# Shaping a minibinder for a DinB family protein

A single tyrosine stands out on our target, a DinB family protein from Chitinophagaceae: both helices and the tail of the starting 63-residue minibinder gather around it.

Target: MRKEILLLTEQLQDAYEGEPWFGRNVKQLLAEADQENAFIKLNNQHSIVELVWHMITWREFTINCVQKSSELDLKYFEELDWREIDHTNQSLWSEGLKKLEETQNKLVFLLQEQDDSILEQKVSERNYNYRKLLNGIIQHDIYHLGQIAYITKQLKNS

Starting binder: MRVYSEAEVDQSIRIMERAMDRAYGGDEARSGEPPLPEEENQAVVRQFLEVFALLLSHEPLVQ

In silico complex, binder last:
């Protein structure tokens, strides 16, 4: 049976590139950010480029969990939670966008090969199952999309 | 939908961030905050959803 895993996969796709209930998806919002605005840090906030790479880290953690790989542990991902972004390295924006899309494609591909039996399995380094992990990465994308939208509106008001 | 100041938007985002950290942090994660009463919790969630919808709209922030 694959009904629940396919629904989760659809939600991940809708939030990233589809028609989510909240209107604009991740790709649309990131296309509105340009190279120059992506590196601006406002007050106590992360820049958009930092948010993209933060999302990449936790998408890579999720991929690692779904693949059942033991090559990289949780500590590795925690050390990359908020990467030190060299804001003078302009290629990090285009590289970040490319890498984010690669994680999307890989995660969708991996999930389409699963059935619902994965959802009750415990994530080996966490106190929760795969159902919570996958709902979590969807919620994580949506939350950070809100932060990106917030920064974008702040920059337009300035 | 009511109008939200930038300070209210910022607060709503921070509250949601802490909620996610509590839900998805490891055993060593620390919230430090007691749960809100149900009615207050529902009001916080409703406000966040309104704030989120505003952020994803094309409407500008109010000063």
């Amino acid at each position: 049976m694959r009904k629940e895993i396919l629904l989760l996969t659809e939600q991940l796709q809708d939030a990233y590139e589809g028609e989510p209930w909240f209107g604009r998806n991740v790709k649309q919002l990131l296309a509105e950010a340009d190279q120059e605005n992506a590196f601006i840090k406002l007050n106590n906030q992360h820049s958009i480029v930092e948010l993209v790479w933060h999302m990449i880290t936790w998408r890579e953690f999720t991929i690692n969990c779904v693949q059942k790989s033991s090559e990289l542990d949780l500590k590795y991902f925690e050390e990359l939670d908020w990467r030190e972004i060299d804001h003078t390295n302009q290629s990090l924006w285009s590289e970040g966008l490319k890498k984010l899309e690669e994680t999307q494609n890989k995660l969708v591909f991996l999930l389409q090969e699963q059935d619902d039996s994965i959802l009750e399995q415990k994530v080996s380094e966490r106190n929760y199952n795969y159902r919570k992990l996958l709902n979590g990465i969807i919620q994580h994308d949506i939350y950070h999309l809100g932060q990106i939208a917030y920064i974008t509106k702040q920059l337009k008001n300035s | 939908m009511r109008v939200y100041s930038e300070a209210e938007v910022d607060q709503s985002i921070r509250i949601m961030e802490r909620a996610m950290d509590r839900a998805y942090g490891g055993d060593e994660a620390r919230s430090g905050e007691p749960p809100l009463p149900e009615e207050e919790n529902q009001a916080v969630v409703r406000q966040f959803l309104e704030v989120f919808a505003l952020l994803l709209s094309h409407e500008p922030l109010v000063q």

That tyrosine is Tyr150. All structures and binding changes here are computed, with nothing measured. Each trial modifies the reference, meaning the best design so far.

## 1. M16I and L55D

Binder Met16 rests against target Tyr143, and binder Leu55 against target Gly146 and Tyr150. Would the M16I/L55D variant bind less well than the reference?

Prediction: Yes, less well. No reliable placement emerges. Burying a charge at 55 may be costly, but either substitution could be responsible.

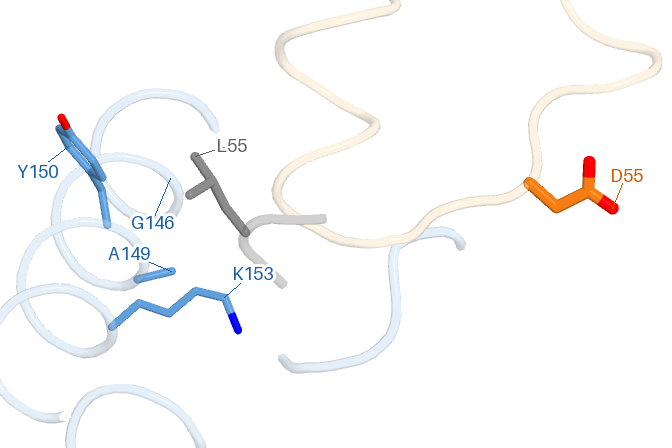
L55D overlaid on the reference pose, with the old side chain gray, the new one orange, and target Gly146, Ala149, Tyr150 and Lys153 blue. These views use one predicted model apiece and draw its polar contacts as dashes; the description keeps to bonds found in a majority of the models.

## 2. G26L

Gly26, in a binder loop, grazes target Arg126. Can you tell whether G26L improves binding?

Prediction: No, binding declines. The pose is uncertain; perhaps the loop needs glycine's flexibility.

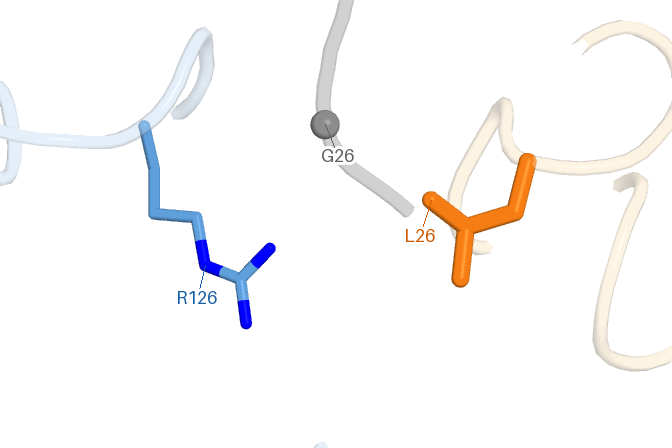
G26L overlaid on the reference pose, near target Arg126.

## 3. L56F and L61K

Binder Leu56 nestles among target Phe22, Arg24, Leu29 and Leu145, while the tail's Leu61 meets target Tyr150, Lys153 and Gln154. Do L56F and L61K give better affinity?

Prediction: No, poorer affinity. The complex is not reliably placed. Added bulk or added charge could be at fault.

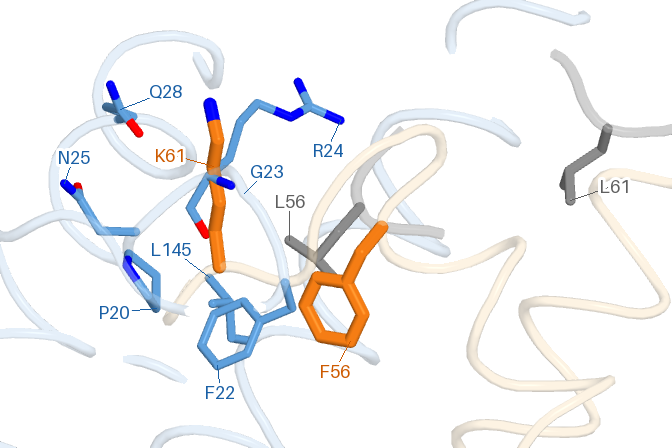
L56F and L61K overlaid on the reference pose, with target Phe22, Arg24 and Leu145.

## 4. I13T

Ile13, on the binder's first helix, touches target Tyr143 and Tyr150. Does I13T cost us anything?

Prediction: Yes, binding weakens. The geometry is doubtful, but smaller, more polar threonine probably covers those rings poorly.

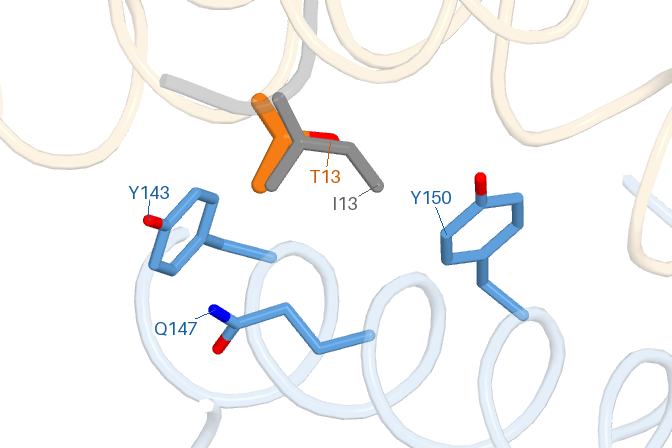
I13T with target Tyr143, Gln147 and Tyr150.

## 5. D10I

One turn earlier, binder Asp10 leans on target Tyr150. Would the D10I variant bind less well?

Prediction: Yes, less well. No dependable structure explains why, though a greasier neighbour evidently need not suit a tyrosine.

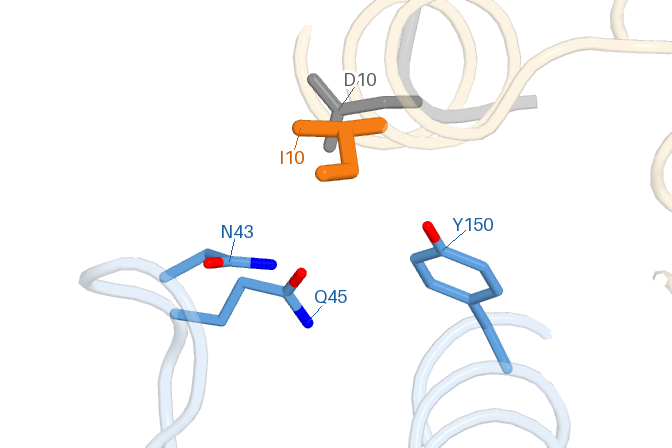
D10I with target Asn43, Gln45 and Tyr150.

## 6. F52V

Phe52, on the binder's second helix, contacts target Trp21, Phe22, Ile142 and Gly146. Does F52V improve on the reference?

Prediction: Yes, binding improves greatly, and this becomes the reference. Val52 keeps only the Phe22 contact. Elsewhere, binder Asp10, Tyr24 and Asn41 gain hydrogen bonds to target Tyr150, the Gly136 backbone and Gln139 respectively, while binder Glu6 and Ile13 lose some contacts. The smaller side chain may let the helices settle more favorably.

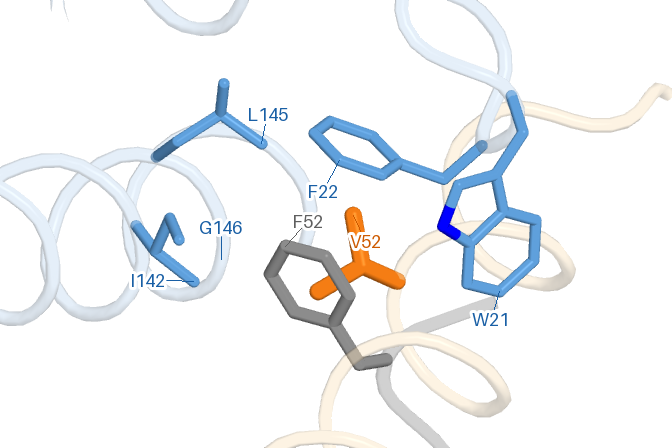
F52V with target Trp21, Phe22, Ile142 and Gly146.

## 7. L55S

Binder Leu55 now lies against target Ala149, Tyr150 and Lys153. Does L55S give better affinity?

Prediction: No, far poorer affinity. The binder's position is unresolved. Serine is probably too short and polar to cover this patch.

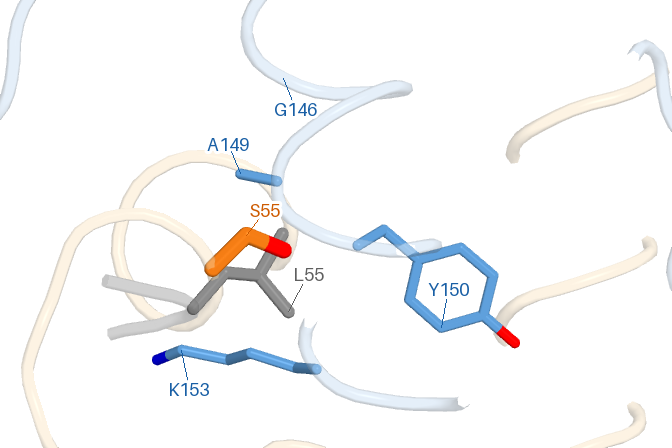
L55S with target Ala149, Tyr150 and Lys153.

## 8. L55Y

Take the same leucine on the same patch. Does the larger L55Y cost us anything?

Prediction: Yes, much binding is lost. Again there is no trustworthy pose. Together with serine, this suggests that both leucine's size and its nonpolar character matter.

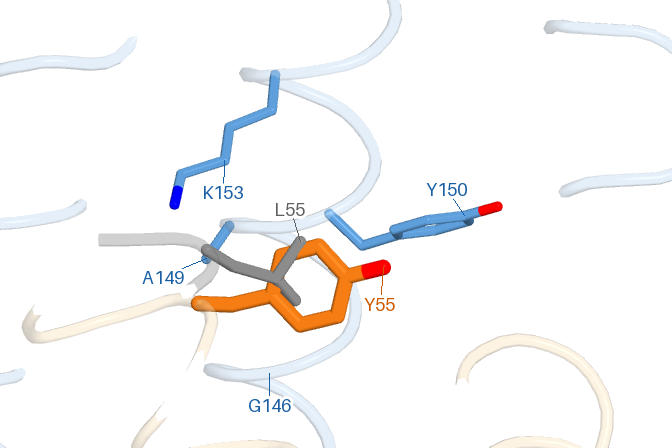
L55Y with target Ala149, Tyr150 and Lys153.

## 9. L56W

Binder Leu56 sits among target Phe22, Arg24, Leu29 and Ala149, with a backbone hydrogen bond to Arg24. Would the L56W variant bind less well?

Prediction: Yes, far less well. Its placement is uncertain, but tryptophan plausibly overfills the pocket, as phenylalanine may in trial 3.

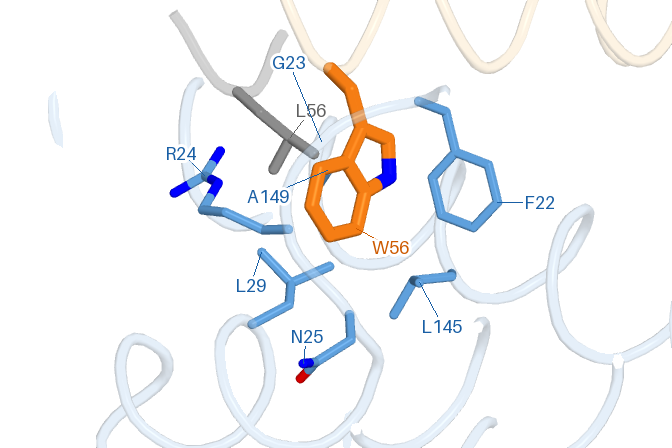
L56W with target Phe22, Arg24, Leu29 and Ala149.

## 10. E17M

Glu17, on the binder's first helix, flanks target Tyr143. Would you say E17M improves binding?

Prediction: No, binding declines sharply. Met17 still touches Tyr143, and binder Leu56 adds target Gly23. However, the hydrogen bonds from binder Tyr24 to target Gly136 and binder Asn41 to target Gln139 disappear, and binder Phe48 leaves target Gly146. The local contact explains little; the binder may shift as a whole.

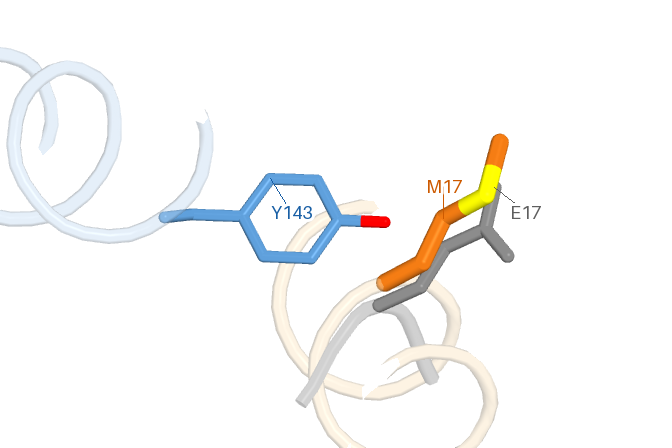
E17M with target Tyr143.

## 11. E28D

Glu28, in a binder loop, lies near target Glu78, also negative. Does E28D give better affinity?

Prediction: No, about equal affinity, so the reference stays. Aspartate remains near Glu78, presumably preserving any repulsion.

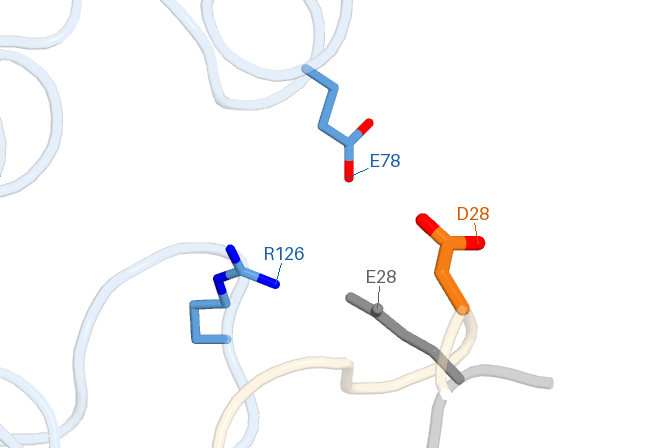
E28D with target Glu78 and Arg126.

## 12. M16W

Return to binder Met16, on the first helix against target Tyr143. Does M16W cost us anything?

Prediction: Yes, a great deal of binding. Trp16 reaches target Gln139 as well as Tyr143, and binder Leu56 gains contacts. Yet binder Asn41 loses its hydrogen bond, and binder Phe48 leaves target Ile142 and Gly146. The bulky ring may wedge part of the second helix away.

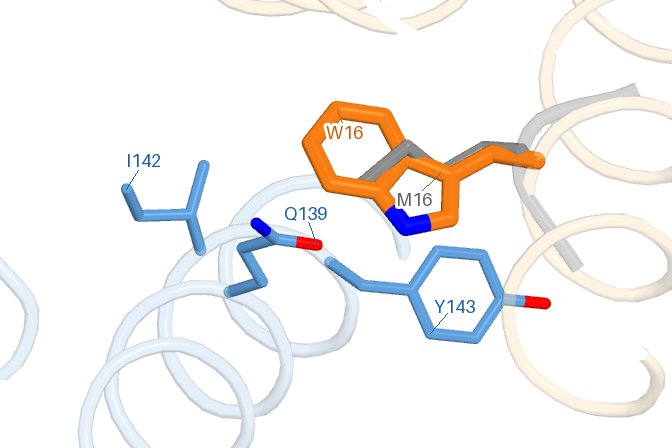
M16W with target Gln139, Ile142 and Tyr143.

## 13. E6Q and E50D

Binder Glu6 makes a backbone hydrogen bond to target Tyr150, and binder Glu50 brushes target Trp21. Would the E6Q/E50D variant bind less well?

Prediction: No, about as well, and neither substitution is kept. Gln6 adds packing against Tyr150 and hydrogen bonds to target Tyr150 and Gln154, while Asp50 stays peripheral. The new bonds may merely replace bonds to water.

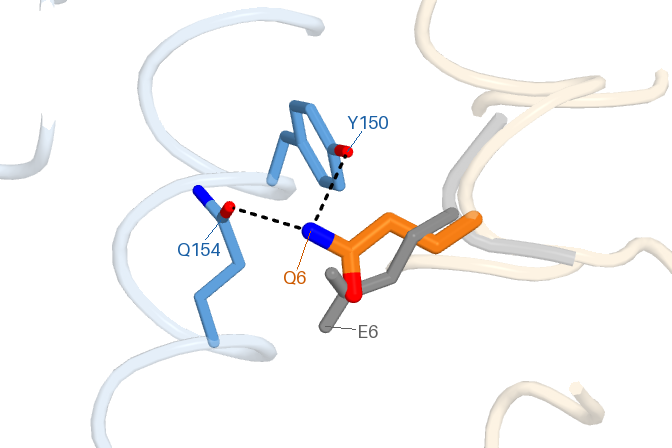
E6Q with target Tyr150 and Gln154.

## 14. M16D and M20R

Binder Met16 and Met20 both cover target Tyr143, and Met20 also meets target Gln139 and His140. Do M16D and M20R together improve binding?

Prediction: No, binding declines steeply. No convincing arrangement is found. Charges probably suit this covered surface poorly, though their effects cannot be separated.

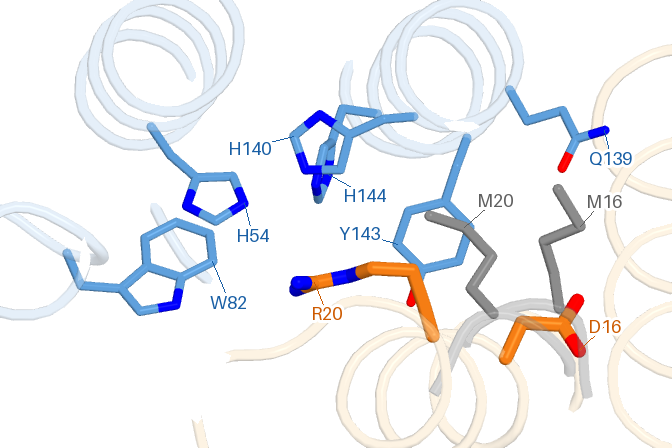
M16D and M20R with target Gln139, His140 and Tyr143.

## 15. H58D

His58, in the binder's tail, only skims target Lys153. Does H58D give better affinity?

Prediction: Yes, better affinity, and H58D joins F52V in the reference. Asp58 also scarcely reaches Lys153, while binder Leu56 gains target Gly23. Attraction between opposite charges, which needs no close packing, is a plausible reason.

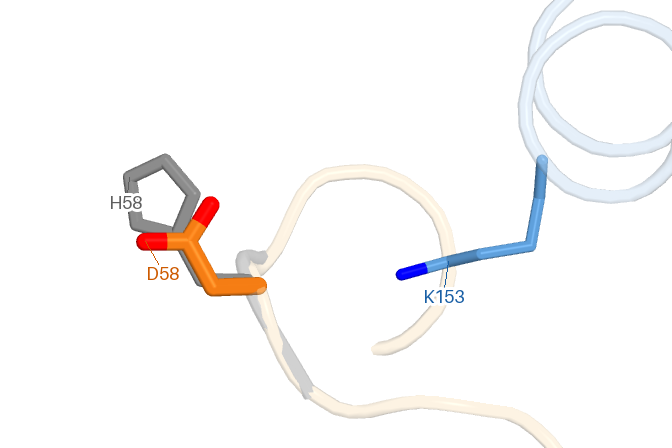
H58D with target Lys153.

## 16. L61F

Further along the tail, binder Leu61 rests on target Tyr150 and Lys153. Does L61F cost us anything?

Prediction: No cost; binding holds, and the reference keeps leucine. Phe61 touches the same partners, suggesting room for either nonpolar shape.

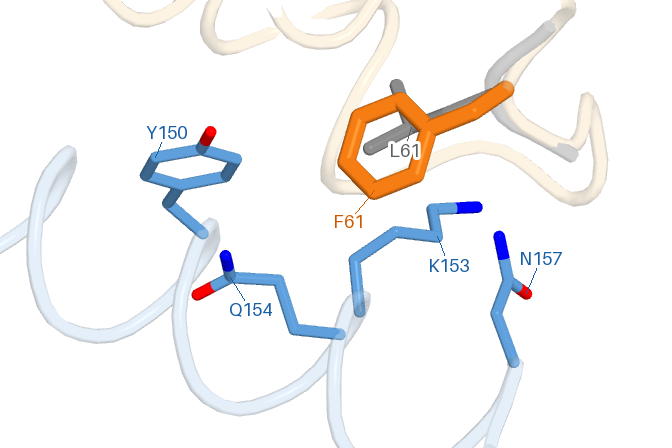
L61F with target Tyr150, Lys153, Gln154 and Asn157.

## 17. A23Y and L54F

Binder Ala23, on the first helix, hardly reaches target Tyr128 and Lys132. Leu54, on the second, just brushes target Lys153. Would the A23Y/L54F variant bind less well?

Prediction: No, it would bind better, and both substitutions are kept. Tyr23 lies against Lys132 and makes a backbone hydrogen bond to it, while Phe54 meets Lys153. Binder Tyr24 gives up several contacts but gains a hydrogen bond to target Gln139, and binder Met16 and Leu61 add packing. Rings covering the lysines' hydrocarbon stems may explain the gain, but neither substitution is tested alone.

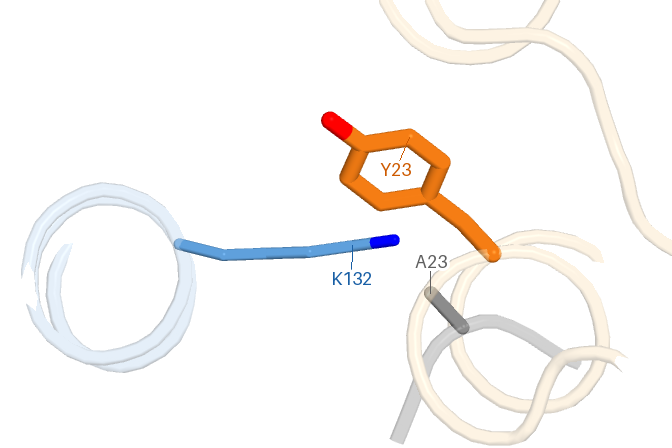
A23Y with target Lys132.

## What this target wants

The best design carries A23Y, F52V, L54F and H58D. It has a confidently modelled interface and is predicted to bind far better than the start.

Final binder: MRVYSEAEVDQSIRIMERAMDRYYGGDEARSGEPPLPEEENQAVVRQFLEVVAFLLSDEPLVQ

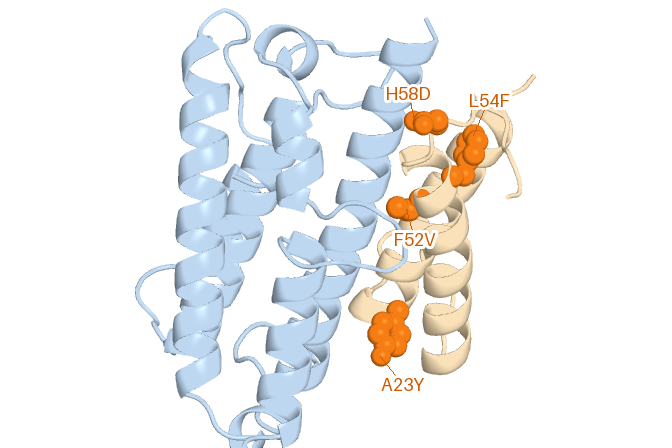
The final complex, with the target pale blue, the binder pale orange, and side chains that differ from the start as orange spheres.

The predictions favor covering target Tyr143 and Tyr150 with medium-sized nonpolar side chains: binder Ile13, Met16, Met20 and Leu55, with leucine or phenylalanine at 61. Beside them, binder Asp10 and Glu17 fare better than the nonpolar replacements tried. Hydrogen bonds from binder Tyr24 and Asn41 around target Gly136 and Gln139 accompany the better designs.

Near target Phe22, the predictions favor a compact valine at binder position 52 and leucine at 56. At the rim, they favor aspartate at 58 and, taken as a pair, aromatic rings at 23 and 54 against the target's lysines.

They argue against large rings at binder positions 16, 52, 55 and 56, small polar residues at 13 and 55, paired charges at 16 and 20, and leucine in place of the loop's Gly26.